# Designing an antibody against a Rhodococcus DUF7572 protein

Our target is a DUF7572 domain-containing protein from an unclassified Rhodococcus.

Target sequence: MPTATLIEESMSWWQPGTNLYRLSKPLDGHEWIAISVPQNAYDSDATVHPSTAYGASVADHDGNGLVPLRRYPDLTHAETLLAIGYEVTDGTYS

Starting heavy (HC) and light (LC) variable domains, each numbered sequentially: VH: EVKLLESGPGLVQPSQTLSLTCTVSGFSDPLSSASWVRQPPGKGLEWIAAIYRYGKTEYNSALKSRLSINRDTSKSQVFLKMNSLQTEDTAIYFCTRRDIKLSYTYWGPGTMVTVSS VL: DIQMTQSPPSLSASLGDKVTITCQASQDILMLLAWYQQKPGKAPRQLIRYASPLSLGTPSRFSGSGSGRDFSFSISNVASEDIASYYCLQSDNLYTFGAGTKLEIK

Computed backbone of the complex, before any changes:
Amino acid sequence: MPTATLIEESMSWWQPGTNLYRLSKPLDGHEWIAISVPQNAYDSDATVHPSTAYGASVADHDGNGLVPLRRYPDLTHAETLLAIGYEVTDGTYS
Amino acid sequence: EVKLLESGPGLVQPSQTLSLTCTVSGFSDPLSSASWVRQPPGKGLEWIAAIYRYGKTEYNSALKSRLSINRDTSKSQVFLKMNSLQTEDTAIYFCTRRDIKLSYTYWGPGTMVTVSS
Amino acid sequence: DIQMTQSPPSLSASLGDKVTITCQASQDILMLLAWYQQKPGKAPRQLIRYASPLSLGTPSRFSGSGSGRDFSFSISNVASEDIASYYCLQSDNLYTFGAGTKLEIK
Repeated sequence: MPTATLIEESMSWWQPGTNLYRLSKPLDGHEWIAISVPQNAYDSDATVHPSTAYGASVADHDGNGLVPLRRYPDLTHAETLLAIGYEVTDGTYS
Repeated sequence: EVKLLESGPGLVQPSQTLSLTCTVSGFSDPLSSASWVRQPPGKGLEWIAAIYRYGKTEYNSALKSRLSINRDTSKSQVFLKMNSLQTEDTAIYFCTRRDIKLSYTYWGPGTMVTVSS
Repeated sequence: DIQMTQSPPSLSASLGDKVTITCQASQDILMLLAWYQQKPGKAPRQLIRYASPLSLGTPSRFSGSGSGRDFSFSISNVASEDIASYYCLQSDNLYTFGAGTKLEIK
């Protein structure tokens, strides 16, 4: 099963609740993703965005950097990774 | 101990509006997501509606125009309204609540609704 | 909307058999598939979520696999308490149950 390694927790330049992951197998061509989970009533869904290794946003095929790759209501970070087919690993560097 | 209980009218006539209530006890998360699922006698399960932690709602596409899901978090209640009832709406109606900590969905025992003249 | 094709609609097994039920989604739903058991006269019970992880209290003789569009659910060492109907549920876009599989013990 492909793995997702937590690289950075709660990135301050993203909305609250956003973590950076490195994927052992790219998702839609992206090795790095940011997963945001709602922390309040402003954000309704867990979202998956493409990212760089440094947590910067990446534009999609149409040049739009704000469109999520995936969006799911009522999921945690771990559940979102399971939903997209990844096993979570501890944040140890390899 | 988590307990869910559906309540409703039992017997209703065609064209009337169905009102169902789901009450939960033993569950400390008042914002847990909830849903309604129905099962016509002898048939399979059909999802109807969901309401999520921060108030977003979703509905079965074929039924959406007749449905409304709401909740009262202070009373731990979730409500379903379905307008313009027909005999095909005869079913057992179940409520569900998700426990996010356990990654598990609890179901009530269901309540029978019969739509008949 | 996503359609779920569940097979077979019914099956009959002997005690101790291994049985397998399949669901096919009309589009890629990644791993967003759950399996439910409904015993006669009872509410459904979640057995498996996200295609393979066992839900709370699910015996290890139950298993799930698959991804994308094709999913399988198996019961090893079928027991009399496994007499039930089984349903898959997709949750990638809205929610759609499969039509169900009735398991009988012969």

Every structure here is computed, and every verdict on binding is a prediction from those models rather than a measurement.

## The antibody's loops

We begin with HC Tyr54→Ser / LC Leu30→Val. The tyrosine rests on the target's Pro38, Asn40 and Ala41, and the leucine on its Arg70 and Ile84. The result is a large predicted loss, so we keep the starting design. No reliable pose emerges. Both replacements are smaller and may give up useful packing, but we cannot divide the blame.

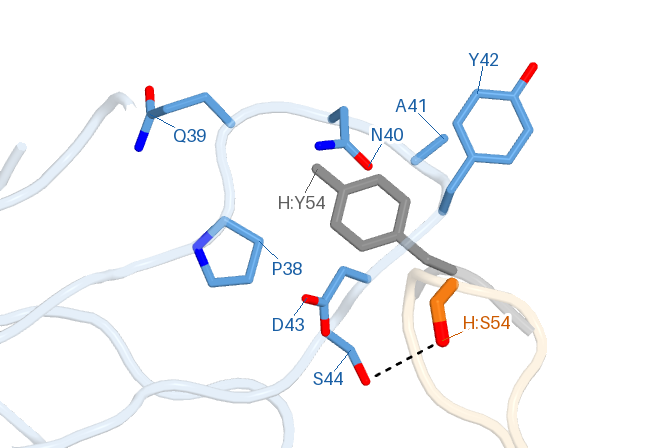
HC Tyr54→Ser beside target residues Pro38 to Ser44, with the old side chain gray, the new one orange and the target blue. Here and below, any dashes link polar atoms that lie close in one sampled model; the description keeps to bonds found in a majority of the models.

Next comes HC Ile100→Ser / LC Asp92→Asn. The isoleucine leans on target Thr76, and the aspartate hydrogen-bonds to target Tyr72. This pair is predicted to diminish binding, and we set it aside. The pose is uncertain, though lost packing or an altered hydrogen bond could be responsible.

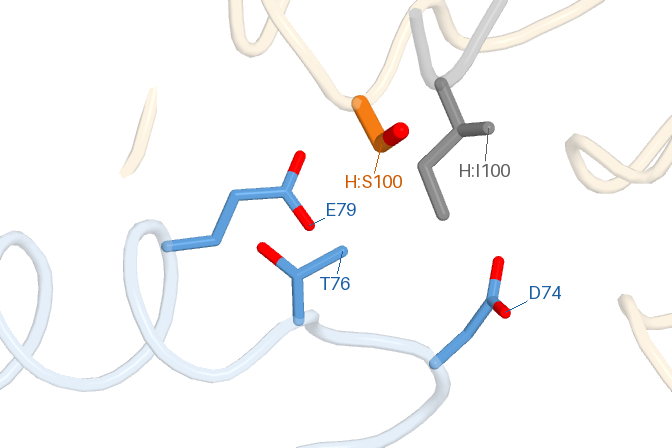
HC Ile100→Ser with target Asp74, Thr76 and Glu79.

Now consider LC Met31→Arg. The methionine touches target Ala83, and their backbones share a hydrogen bond. The replacement is predicted to be neutral, so methionine stays. Arginine keeps both interactions and also reaches the target's Met1 and Gly85. Extra contact evidently need not bring an advantage.

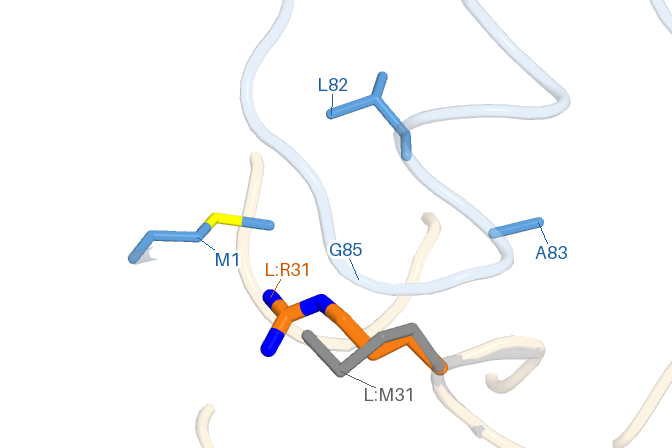
LC Met31→Arg with target Met1, Leu82, Ala83 and Gly85.

## Around the target's Asp74 and the neighboring helix

In HC Tyr52→Phe / HC Ile100→Arg, the outgoing tyrosine lies against target Pro73 and Asp74, and the isoleucine against Thr76. Together these are predicted to boost binding, giving us a new best design so far. Phenylalanine stays on Pro73, while arginine runs along Asp74, Leu75 and Thr76 and forms a salt bridge with Asp74. A positive charge plausibly suits this acidic patch, although HC Arg98 loses its own bridge to Asp74, and neither replacement is tested alone.

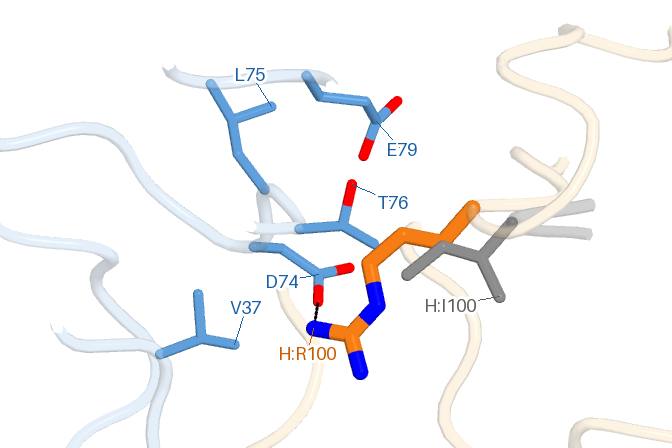
HC Ile100→Arg with target Val37, Asp74, Leu75, Thr76 and Glu79.

From there we try HC Ser33→Ile / LC Tyr50→Arg. The serine hydrogen-bonds to target Asp74. The tyrosine hydrogen-bonds to Glu79 and covers it along with Leu82 and Ala83, all on a target helix. This design is predicted to be strongly deleterious and is dropped. There is no trustworthy pose, but isoleucine cannot make serine's hydrogen bond, and arginine lacks tyrosine's ring. Either could matter.

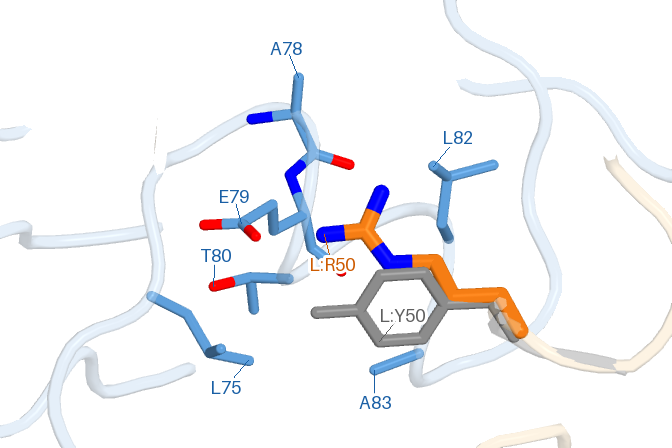
LC Tyr50→Arg, laid onto the earlier design's pose, with target Leu75, Glu79, Leu82 and Ala83.

What about LC Leu30→Glu, where leucine sits against target Arg70 and Ile84? We get a predicted gain and carry it forward. Glutamate forms a salt bridge with Arg70 and a hydrogen bond with Tyr72, and HC Arg98 recovers its bridge to Asp74. This single replacement suggests that pairing with Arg70's charge is worth more than hydrophobic contact here.

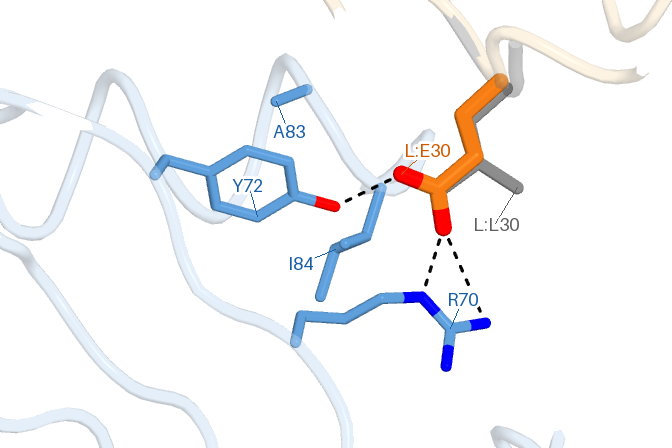
LC Leu30→Glu with target Arg70, Tyr72, Ala83 and Ile84.

We turn to HC Pro30→Thr / HC Arg98→Lys. The proline has no lasting contact with the target, whereas the arginine bridges Asp74 and Glu79 and hydrogen-bonds to Asp74's backbone. Predicted binding is essentially unchanged, and we adopt neither. Threonine makes no lasting contact either. Lysine loses the Asp74 salt bridge but keeps the other two interactions, which may be enough.

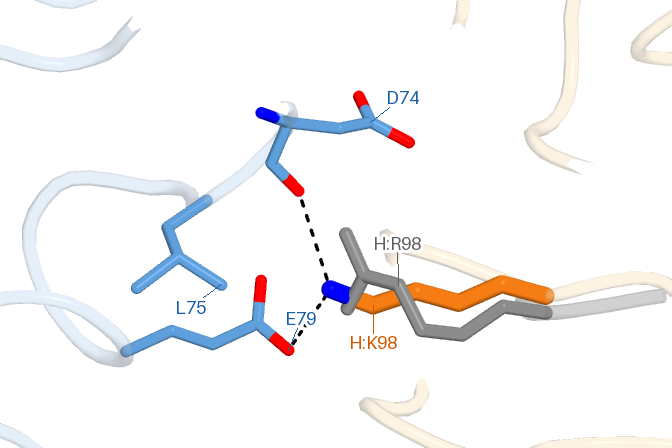
HC Arg98→Lys with target Asp74, Leu75 and Glu79.

Now we take LC Tyr50→Arg by itself, again removing the ring from target Glu79, Leu82 and Ala83. It is predicted to diminish binding sharply, so tyrosine remains. The model finds no convincing pose. Arginine might seem a natural partner for Glu79, but this stretch of helix probably needs a broad, largely nonpolar face against it. This replacement could also account for the earlier loss, leaving isoleucine at HC 33 unjudged.

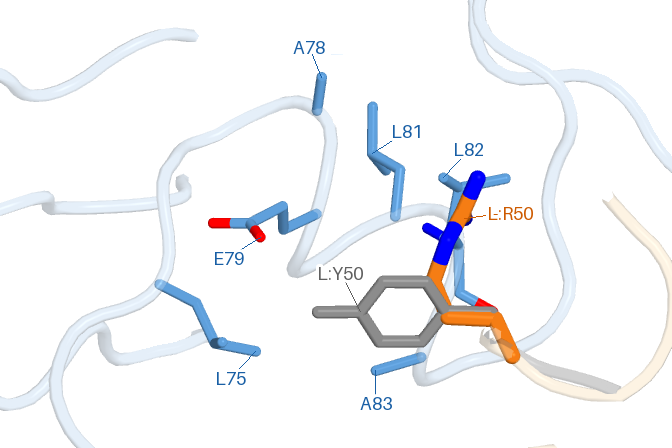
LC Tyr50→Arg, overlaid on the earlier design's pose, with target Leu75, Glu79, Leu82 and Ala83.

## The aromatic contacts and their surroundings

HC Phe52→Leu exchanges the ring that rests on target Pro73. The prediction is neutral, and we keep phenylalanine. Leucine only grazes Ser44 and Pro73, while HC Lys56 loses its bridge to target Asp45 and LC Glu30 stops packing against Arg70. These lost contacts do not explain the steady outcome, but a ring seems dispensable here.

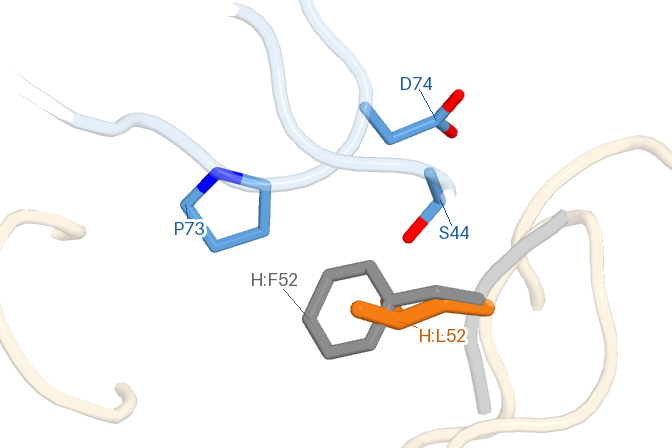
HC Phe52→Leu with target Ser44, Pro73 and Asp74.

Our next design is LC Met31→Phe / LC Tyr50→Phe. Methionine touches target Ala83, while tyrosine covers Glu79, Leu82 and Ala83 and hydrogen-bonds to Glu79. The pair is predicted to be beneficial and becomes the best design so far. LC Phe31 keeps the backbone bond to Ala83 and extends over Ile84 and Gly85. LC Phe50 retains its packing without the hydrogen bond, and Glu79 gains a salt bridge from LC Arg49, though HC Arg53 loses one to Asp74. Wider nonpolar coverage of the helix may help, but the credit belongs to the pair.

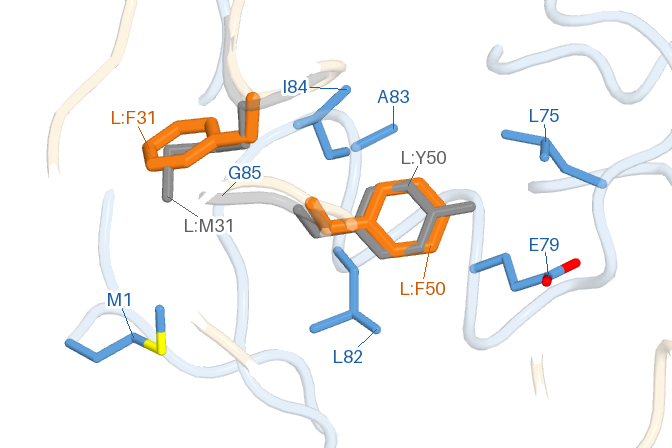
LC Met31→Phe / LC Tyr50→Phe with target Glu79, Leu82, Ala83, Ile84 and Gly85.

Then we have HC Gly55→Arg / HC Arg100→Glu. The glycine makes no steady contact, and the arginine by now only packs against target Thr76. Binding is predicted to stay about level, so neither is kept. HC Arg55 finds no steady partner. Glutamate still touches Thr76, despite sitting near the like charge of Asp74. Packing may therefore count for more than charge at HC 100.

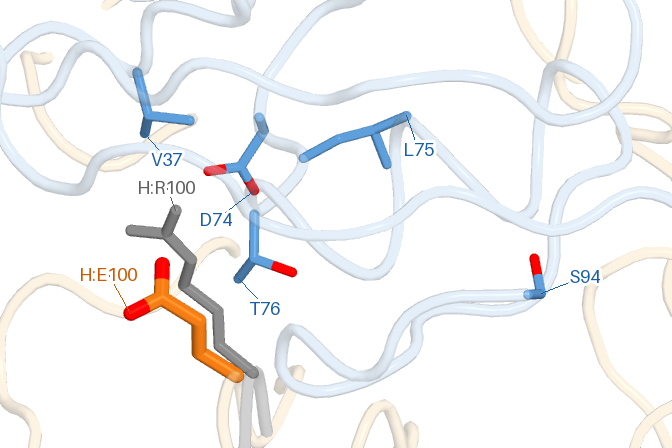
HC Arg100→Glu with target Asp74, Leu75 and Thr76.

LC Phe31→Trp / LC Phe50→Arg alters both rings on the helix, the first covering target Ala83 to Gly85 and the second Glu79, Leu82 and Ala83. The predicted loss is large, and both phenylalanines stay. No dependable pose is found. Arginine at LC 50 has already produced such a result alone, so we learn little about tryptophan.

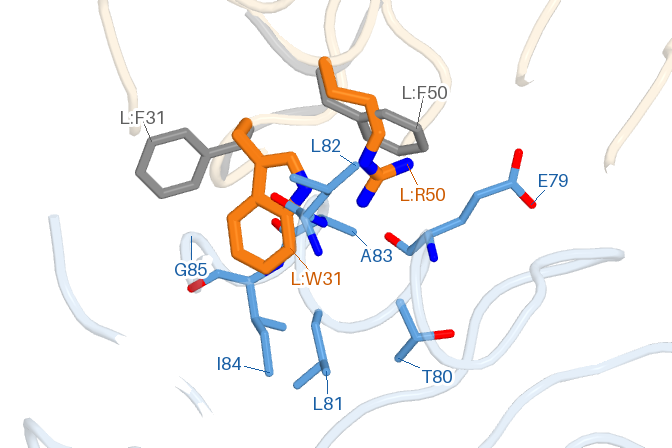
LC Phe31→Trp / LC Phe50→Arg, placed on the earlier design's pose, with target residues Glu79 to Gly85.

With HC Phe52→Ile / LC Phe31→Val, we replace the ring on target Pro73 and Asp74 and the ring on Ala83 to Gly85. This is predicted to be highly deleterious, and we discard it. Isoleucine touches Ser44 and Asp74. Valine touches only Ala83, without the backbone hydrogen bond, and HC Lys56 trades its Asp45 bridge for a hydrogen bond to Ser44. Since leucine was tolerated at HC 52, suspicion leans toward valine, although isoleucine's different shape could also contribute.

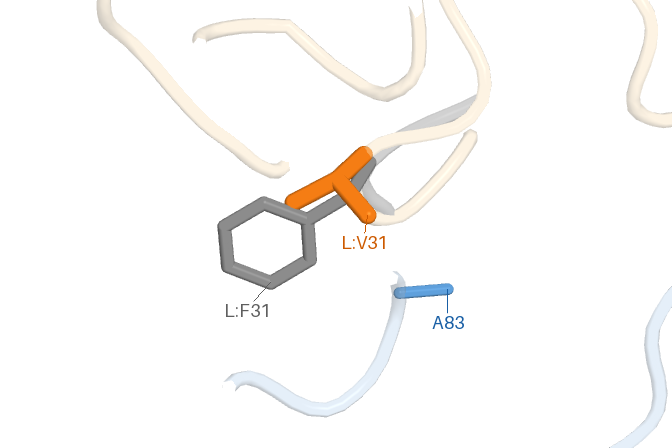
LC Phe31→Val with target Ala83, the old binder laid onto the new pose.

## The edges of the interface

Consider HC Lys101→Glu / LC Asp92→Gly. The lysine has no persistent target contact, and the aspartate now just brushes target Tyr72. These are predicted to boost binding, and both join the best design so far. Neither new residue steadily touches the target, so the contacts do not explain the gain. A change in loop shape or charge balance is possible.

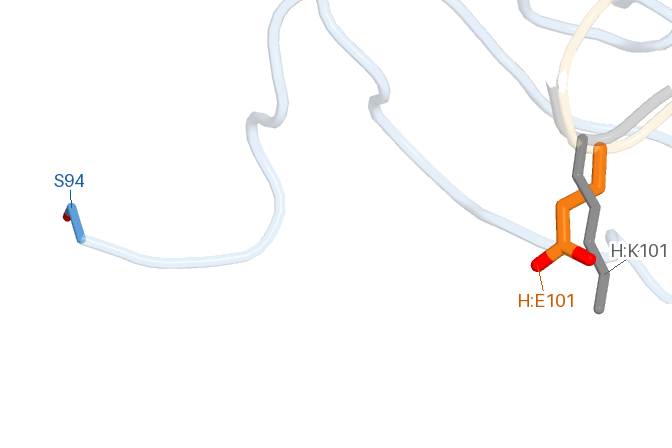
HC Lys101→Glu with target Ser94.

We move to HC Tyr54→Arg / LC Phe31→Ile. The tyrosine now spans the target loop from Asn40 to Ser44, and the phenylalanine covers Ala83 to Gly85. A steep loss is predicted, and we keep both rings. Without a credible pose we can only infer the cause: two broad contacts may be disrupted, and isoleucine, like valine, branches close to the backbone.

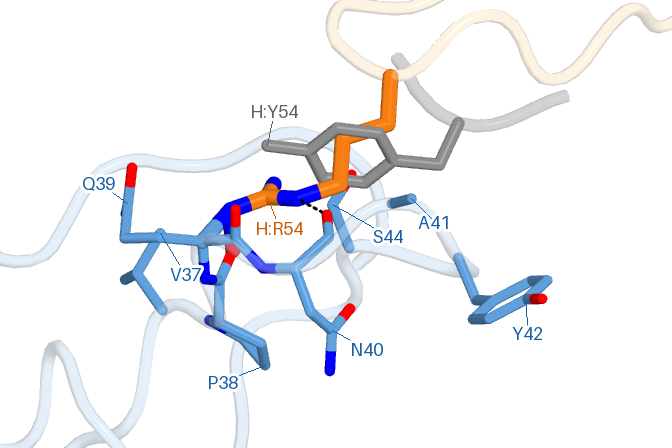
HC Tyr54→Arg with target Pro38, Asn40, Ala41, Tyr42 and Ser44.

## The whole interface

The best design overall carries HC Tyr52→Phe / HC Ile100→Arg / HC Lys101→Glu and LC Leu30→Glu / LC Met31→Phe / LC Tyr50→Phe / LC Asp92→Gly. It has a confidently modelled interface and a large predicted gain over the start.

Its sequences: VH: EVKLLESGPGLVQPSQTLSLTCTVSGFSDPLSSASWVRQPPGKGLEWIAAIFRYGKTEYNSALKSRLSINRDTSKSQVFLKMNSLQTEDTAIYFCTRRDRELSYTYWGPGTMVTVSS VL: DIQMTQSPPSLSASLGDKVTITCQASQDIEFLLAWYQQKPGKAPRQLIRFASPLSLGTPSRFSGSGSGRDFSFSISNVASEDIASYYCLQSGNLYTFGAGTKLEIK

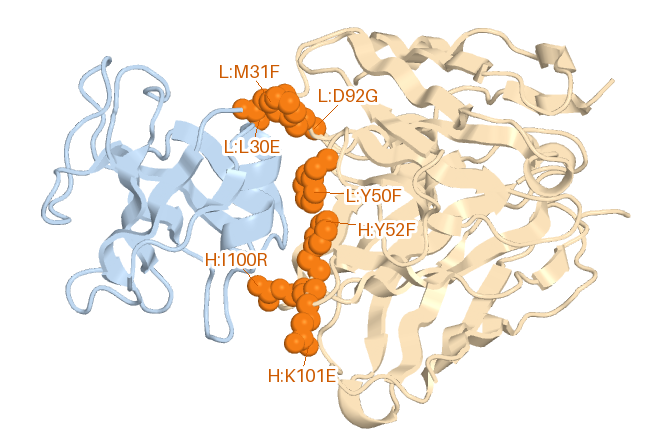
The whole final complex, with the target pale blue, the binder pale orange and side chains that differ from the start as orange spheres.

So what does this target want? On its helix, the predictions favor an aromatic ring at LC 50, over Glu79, Leu82 and Ala83. They favor a side chain at LC 31 that preserves the backbone bond to Ala83, with phenylalanine in the best design. Beside the target's Arg70 and Tyr72, they favor glutamate at LC 30.

The target's acidic residues meet polar and positive partners in the final model. Asp74 pairs with HC Ser33, Arg53 and Arg98; Glu79 with HC Arg98, HC Ser103 and LC Arg49; and Asp45 with HC Lys56. HC 52 accepts phenylalanine or leucine near Pro73, and HC 100 appears to accept either charge on a side chain that reaches Thr76.

The clearest thing to avoid is arginine at LC 50. With less certainty, because these were changed only in pairs, the predictions also argue against valine or isoleucine at LC 31, and against giving up the HC Tyr54 ring on the target's Asn40 to Ser44 loop.